The target is a DUF736 domain-containing protein from Hyphomicrobiales.

Target sequence: MASTLATLSRTENGFRGTLSTLTIKAPIAVLENRTKKDGSDEPDFRVIATKNGFEVGAAWTRTTKTSGKEYISVSLTAPEFGKIFANIAQAPGGKEDEYVMIWNPGEN

Starting nanobody, numbered sequentially along the chain: QLQLVESGGGLVQAGGSMRLSCAASRNVGHLTVGWHRQAPGKQRELVAKIFRTTPYYADSVKGRFTISRDNTKNTVYLQMNSLKVEDTAVYYCAARLSLSREYYWGQGTQVTVSS

Here is the predicted structure of the unmutated complex.
């Protein structure tokens, strides 16, 4: 059962929105890693809690094998919840520049 | 903001070869980058694109053109072989931010293939 962890808007440097879980409601930014070295394990994006600068996660751009459609794979890590995995995709309903971060428990 | 600058265009005889370069102002390794072309009086059409190491080619250029990238130089290349007069066009580099519907475009470079 998929859960929406955040509704995000596109920004020039990535995405912005609010991470919302049972106990967490925090503004976040998903920021492009503009200095990533070729061949490195560095993420394509860093996920930052904007109130205090805490780096809560990392993300990578991927494509599906079946259709080649883009999505962003996200790893979130914080003392409050440990480690969870999610994806960023365009929001259903076709709204321009609206995205969702979706958690699928049991897939990671 | 992302800026793209094409180079390498010019005049070439049919059957010849040419390599176009697209220099990006920052890292584009996680983006789809490609080449489009527009001949006079025609619609702009996709020629080739690459996401990470996976290329895609329009049918009209398969086997003749090769797209590649060098992420250490933030540069994408289009190697064009066995050029035909119908390949004559302005060639544009284009990149799309992840999940965006909008493209960033270069200013274009003219490729003219003479018989």
């Amino acid at each position: 059962m998929a859960s929406t962890l955040a509704t995000l808007s596109r920004t020039e440097n990535g995405f912005r929105g609010t991470l919302s879980t049972l106990t967490i409601k925090a503004p976040i930014a998903v920021l492009e890693n503009r200095t990533k070295k070729d061949g490195s394990d560095e993420p394509d994006f860093r996920v930052i809690a904007t109130k205090n600068g805490f780096e809560v996660g990392a993300a990578w751009t991927r494509t599906t094998k079946t259709s080649g459609k883009e999505y962003i794979s996200v790893s979130l890590t914080a003392p409050e919840f440990g480690k969870i995995f999610a994806n960023i995709a365009q929001a259903p309903g076709g709204k321009e520049d609206e995205y969702v971060m979706i958690w699928n428990p049991g897939e990671n | 903001q992302l800026q793209l600058v094409e180079s390498g265009g010019g005049l070439v005889q049919a059957g010849g070869s040419m390599r176009l370069s697209c220099a990006a102002s920052r890292n584009v390794g996680h983006l789809t980058v490609g080449w489009h072309r527009q001949a006079p009086g025609k619609q702009r059409e996709l020629v080739a694109k690459i996401f990470r190491t996976t290329p895609y080619y329009a049918d009209s250029v398969k086997g003749r053109f090769t797209i590649s990238r060098d992420n250490t130089k933030n540069t994408v290349y289009l190697q064009m072989n066995s050029l035909k007069v119908e390949d004559t066009a302005v060639y544009y580099c284009a990149a799309r931010l992840s999940l965006s519907r909008e493209y960033y475009w270069g200013q274009g470079t003219q490729v003219t293939v003479s018989s």

All structures and outcomes described here are computed predictions, unverified by measurement.

## Step 1: Tyr56Phe

Predicted binding strength for the Tyr56Phe variant was higher than for the starting design. In the binder's CDR2, Tyr56 had made no steady contact, whereas phenylalanine rested against the target's Ser67 and Gly68, small residues that leave backbone accessible to a flat ring. The binder's Arg52 also gained packing and a salt bridge with target Asp38. Either change may have helped, and the variant became the current lead.

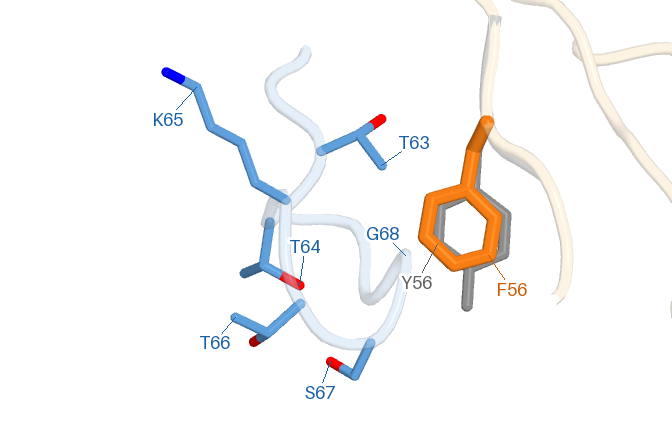
Tyr56Phe beside target residues Thr63 to Gly68, with the old binder laid onto the new pose, the old side chain gray, the new one orange and target residues blue. In every panel, a dashed line is a polar contact in that particular model; the text counts only contacts that most of the models share.

## Step 2: Leu99Ser

Per the model, Leu99Ser probably lowered affinity sharply. Leu99, in CDR3, had nestled against the target's Glu70, Ile72, Ile88 and Tyr99, with backbone hydrogen bonds to Glu70 and Tyr99. Serine left no reliable binding pose, presumably because a small polar group could not fill this largely hydrophobic site. Leucine stayed.

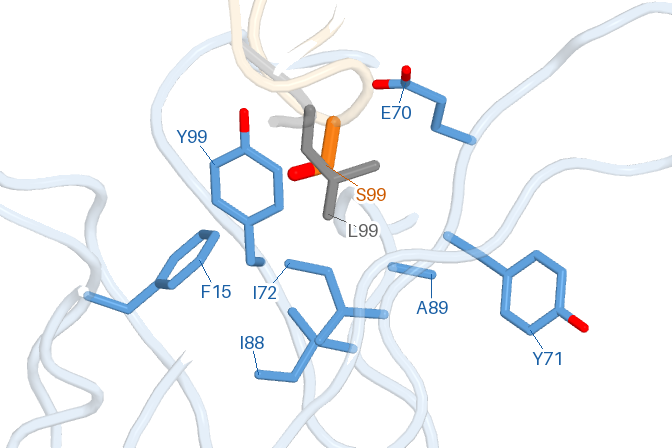
Leu99Ser among target residues Phe15, Glu70, Ile72, Ile88 and Tyr99.

## Step 3: Thr53Asn

Thr53Asn was predicted to impair binding and was dropped. The CDR2 threonine had leaned on Asp38 in a target loop, while asparagine only grazed Asp38 and Gly39. The binder's neighboring Arg52 lost its packing against that aspartate too, suggesting that the compact, branched threonine helped seat this stretch.

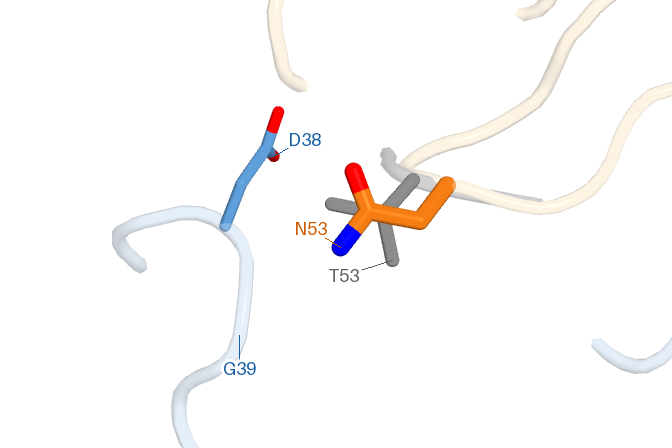
Thr53Asn next to target Asp38 and Gly39.

## Step 4: Ser98Gly

Under Ser98Gly, computed affinity went down steeply. Ser98, in CDR3, had touched and hydrogen-bonded to target Thr61 while its backbone bonded to target Arg10. The glycine variant could not be placed with confidence. Losing the hydroxyl and loosening the loop may both have contributed, and serine was retained.

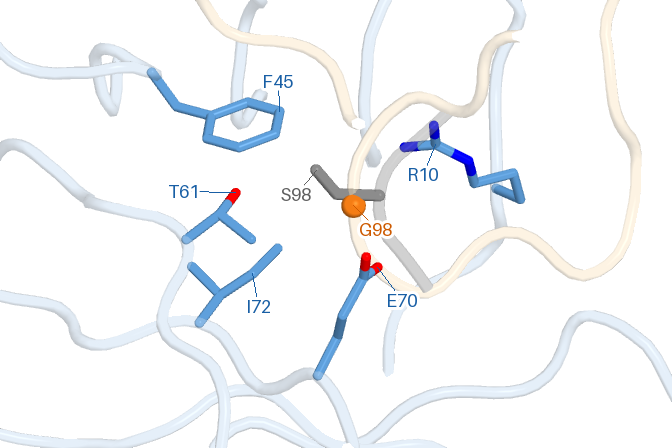
Ser98Gly with target Arg10, Phe45, Thr61, Glu70 and Ile72.

## Step 5: Phe51Leu

The Phe51Leu variant showed reduced binding in the model. The CDR2 ring had lain against the target's Asp44 and Thr61, but leucine reached only Thr61. The binder's Arg52 also lost its hydrogen bond to the target's Lys36 backbone and its packing against Asp38. A branched side chain may have fitted less well than a flat one, and the current lead stood.

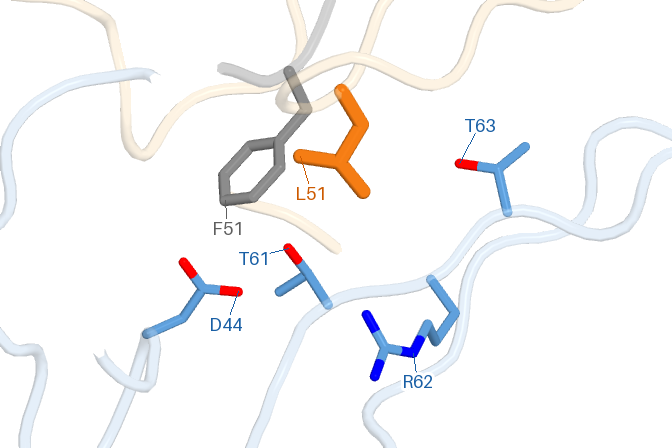
Phe51Leu near target Asp44, Thr61, Arg62 and Thr63.

## Step 6: Ser98Leu

Modelled binding strength for Ser98Leu was far lower than for the current lead, which kept its serine. Leucine preserved the backbone bond to target Arg10 and touched the target's Phe45, Thr61, Glu70 and Ile72, but gave up the hydrogen bond to Thr61. In CDR2, Phe51 lost contact with target Asp44, and Arg52 lost interactions with target Lys36 and Asp38. Extra hydrophobic contact apparently could not replace a small, well-placed hydroxyl.

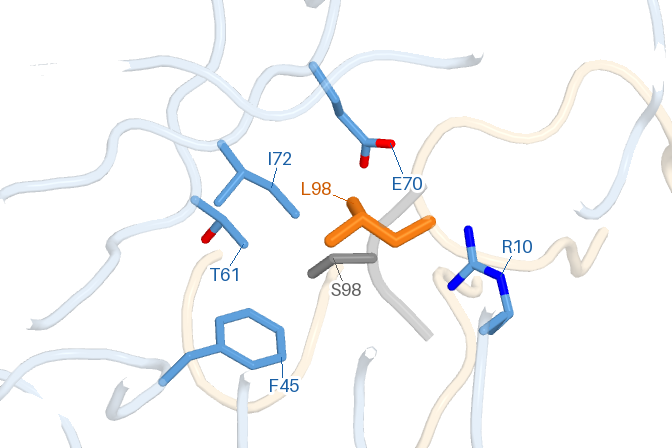
Ser98Leu amid target Arg10, Phe45, Thr61, Glu70 and Ile72.

## Step 7: Phe56Ser

According to the model, Phe56Ser probably lowered affinity. Serine lost the ring's contact with target Ser67 and Gly68, and the pose shifted. The binder's Lys49 let go of target Gly68, and its Thr32 lost a hydrogen bond to target Glu70. Binder Arg26 gained a salt bridge to target Glu32 but also pressed against the target's like-charged Arg34. The ring, which seemed to steady the pose, was kept.

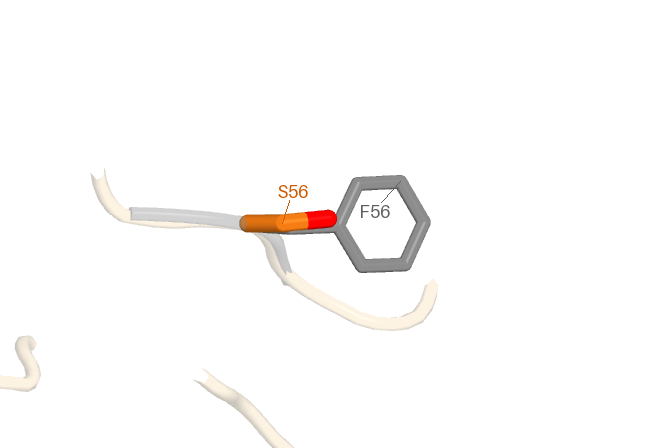
Phe56Ser with the old binder laid onto the new pose and no target residue near enough to draw.

## Step 8: Leu99Tyr

Leu99Tyr was predicted to impair binding severely and was discarded. Where leucine had fitted among the target's Glu70, Ile72, Ile88 and Tyr99, tyrosine yielded no dependable pose. Together with the serine result, this suggested a site selective for both size and hydrophobicity, with little room for a long, polar-tipped ring.

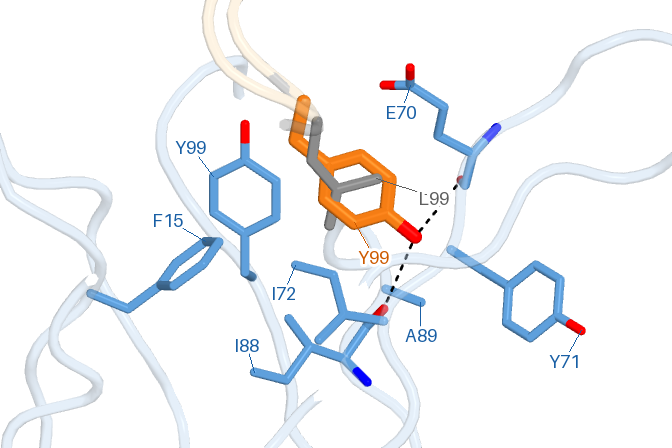
Leu99Tyr with target Phe15, Glu70, Ile72, Ile88 and Tyr99.

## Step 9: Lys49Thr

Under Lys49Thr, expected affinity fell. Reaching out from CDR2, lysine had formed a salt bridge with target Glu70, touched target Gly68 and hydrogen-bonded to its backbone. Threonine made no lasting contact, probably because it is short and uncharged, so lysine remained.

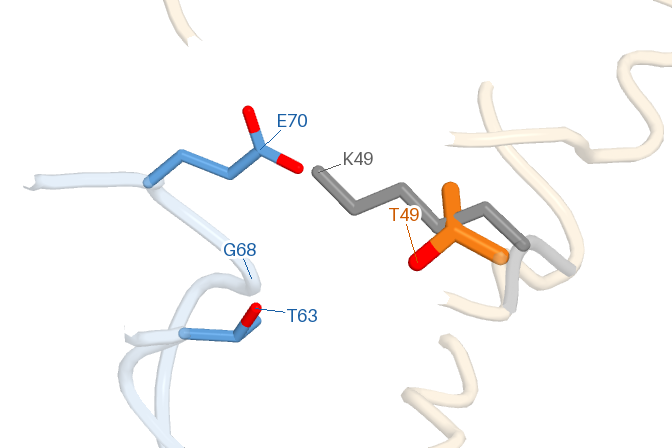
Lys49Thr near target Thr63, Gly68 and Glu70.

## Step 10: Phe51His

The Phe51His variant showed improved predicted binding and became the current lead. Histidine kept the contact with target Thr61 but not with Asp44, and the binder's Lys49 lost its salt bridge to target Glu70, so the contacts did not explain the gain. Possibly a ring that was still flat, but more polar, suited these polar surroundings.

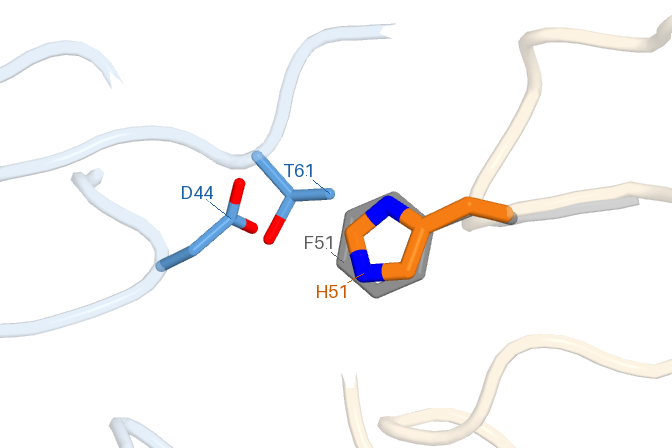
Phe51His beside target Asp44 and Thr61.

## Step 11: Leu97Arg

Computed binding strength for Leu97Arg was higher than for the current lead, and the substitution was carried forward. Like leucine, the CDR3 arginine lay against target Arg10, but it also hydrogen-bonded to the backbone of target Thr11. That bond may have outweighed both the closeness of like charges and the loss of a backbone bond from binder Leu99 to target Gln90.

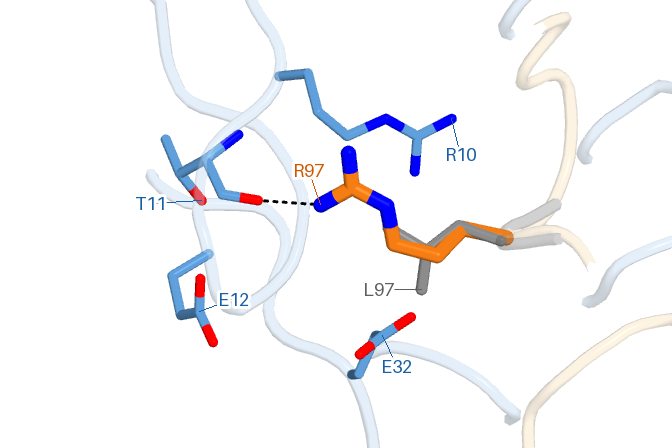
Leu97Arg alongside target Arg10, Thr11, Glu12 and Glu32.

## Step 12: Arg101His

Per the model, Arg101His probably did little to alter affinity. In CDR3, Arg101 had rested on target Gln90 and hydrogen-bonded to it. Histidine kept a hydrogen bond without the packing, which therefore seemed to matter little. The current lead was unchanged.

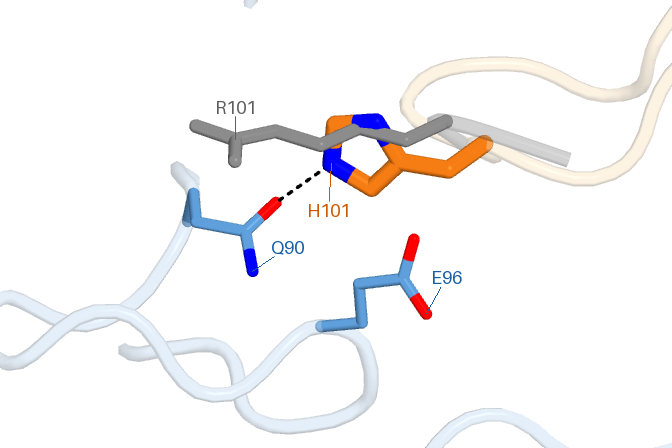
Arg101His near target Gln90 and Glu96.

## Step 13: Phe56Leu

Phe56Leu impaired modelled binding and was set aside. Instead of covering target Ser67 and Gly68, leucine merely brushed Thr63 and Gly68. The binder also lost the packing of Lys49 against target Gly68 and the hydrogen bond from Arg101 to target Gln90. Hydrophobicity alone was apparently no substitute for a flat face.

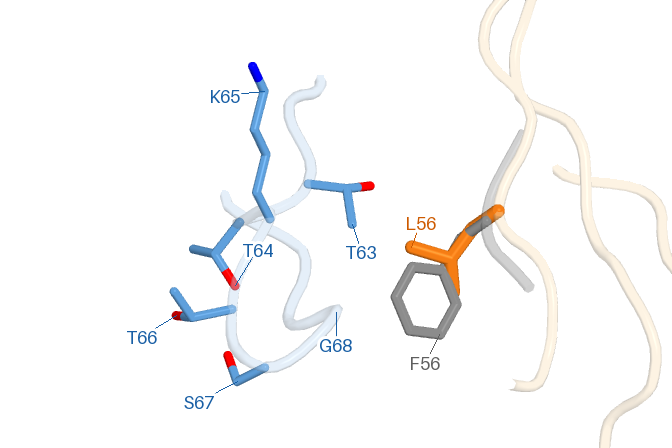
Phe56Leu beside target residues Thr63 to Gly68.

## Step 14: Phe56Arg

Under Phe56Arg, predicted affinity dropped sharply. Arginine settled against target Thr63 rather than Ser67 and Gly68, and the binder's Lys49 lost its packing and hydrogen bond with that glycine. A flexible, charged chain seemed a poor replacement for the ring, so phenylalanine stayed.

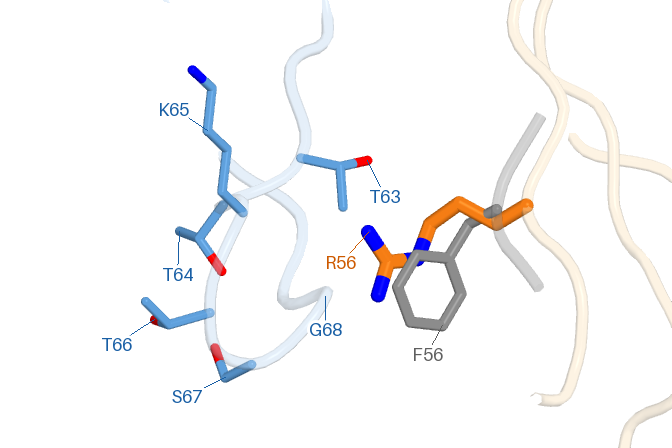
Phe56Arg along the target stretch from Thr63 to Gly68.

## Step 15: Phe56Tyr

The Phe56Tyr variant showed essentially unchanged binding in the model, and the current lead kept phenylalanine. Tyrosine covered target Ser67 and Gly68 too, adding a hydrogen bond to the Ser67 backbone. Binder Arg101 gained a salt bridge and a backbone hydrogen bond with target Glu96, without evident benefit.

This reversed the substitution of step 1 without undoing its gain. With His51 and Arg97 now present, tyrosine's fit may have depended on the rest of the interface.

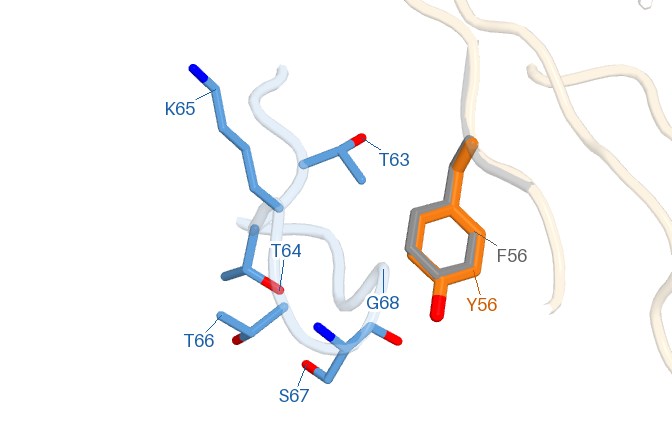
Phe56Tyr next to target residues Thr63 to Gly68.

## Step 16: Thr32Lys

Predicted binding strength for Thr32Lys was far below that of the current lead, so threonine stayed. In CDR1, Thr32 had hydrogen-bonded to target Glu70, whereas lysine touched it without forming a salt bridge. Binder Ser98 picked up a hydrogen bond to that glutamate, but Lys49 lost packing against target Gly68, and Arg52 lost interactions with target Lys36 and Asp38. Despite its complementary charge, lysine was probably too long.

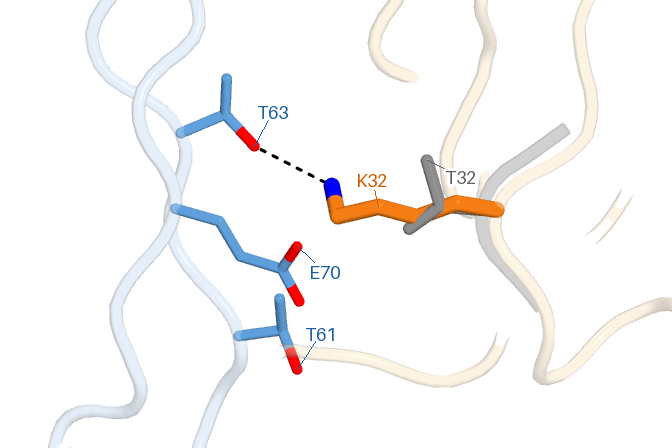
Thr32Lys with target Thr61, Thr63 and Glu70.

## Step 17: Arg101Thr

In the model, Arg101Thr left affinity about where it was, and it was not adopted. Threonine exchanged arginine's contacts with target Gln90 for a hydrogen bond to target Glu96. As with histidine, the position seemed to accommodate a quite different polar side chain.

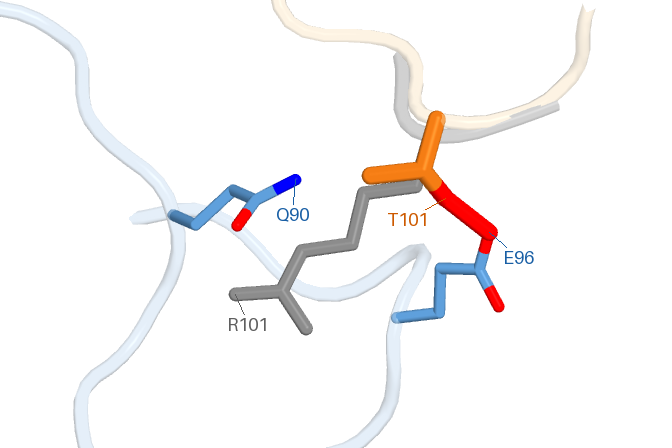
Arg101Thr beside target Gln90 and Glu96.

## Step 18: Thr32Pro

Thr32Pro was predicted to impair binding greatly and was rejected. No convincing pose emerged. Proline lacks threonine's ability to donate a hydrogen bond to target Glu70, and its rigid ring may also have distorted the binder's backbone.

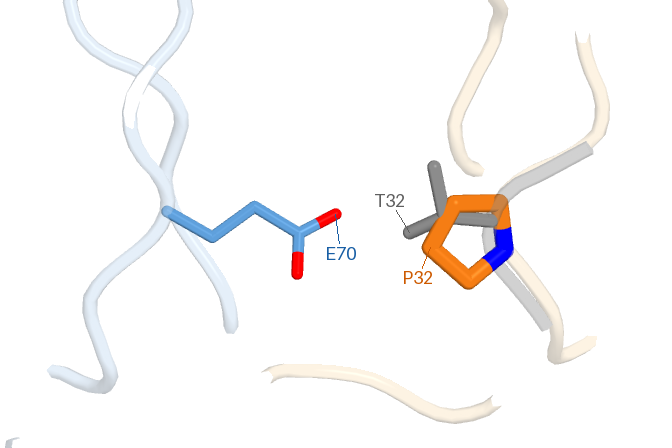
Thr32Pro near target Glu70.

## The best design and what the target favors

The best design came from step 11 and combined Phe51His, Tyr56Phe and Leu97Arg. It had a confidently modelled interface and was predicted to bind far better than the start.

Final sequence: QLQLVESGGGLVQAGGSMRLSCAASRNVGHLTVGWHRQAPGKQRELVAKIHRTTPFYADSVKGRFTISRDNTKNTVYLQMNSLKVEDTAVYYCAARRSLSREYYWGQGTQVTVSS

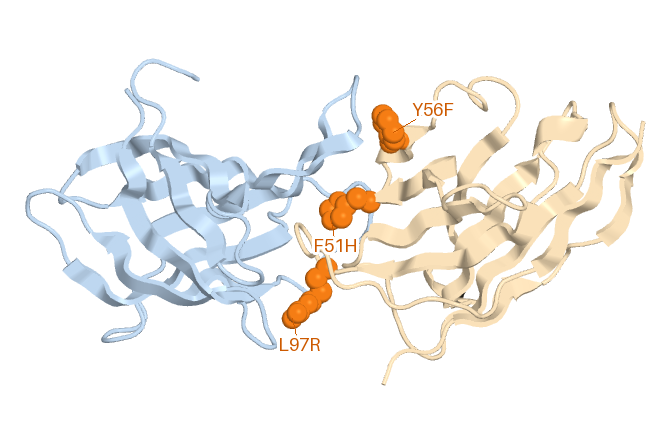
The whole final complex, with the target pale blue, the binder pale orange and the substituted His51, Phe56 and Arg97 side chains as orange spheres.

In CDR3, the predictions favored leucine at 99, fitted against the target's Ile72, Ile88 and Tyr99, and a small hydrogen-bonding serine at 98 facing target Thr61. Arginine at 97, which reached the target's Thr11 backbone, was preferred to leucine, while position 101 accepted each polar residue tried. In CDR1, they favored threonine at 32 as a partner for target Glu70.

In CDR2, they favored phenylalanine or, in the final background, tyrosine at 56 over target Ser67 and Gly68. They also favored histidine at 51 against target Thr61, a long lysine at 49 reaching target Gly68, and a compact threonine at 53 beside target Asp38. Binder Arg52, never varied, formed salt bridges with the target's Asp38 and Asp44.

The choices to avoid most, by these predictions, were serine or tyrosine at 99, glycine or leucine at 98, lysine or proline at 32, and arginine at 56. At these positions, the size and shape of a side chain seemed to matter more than extra contact or an attractive charge.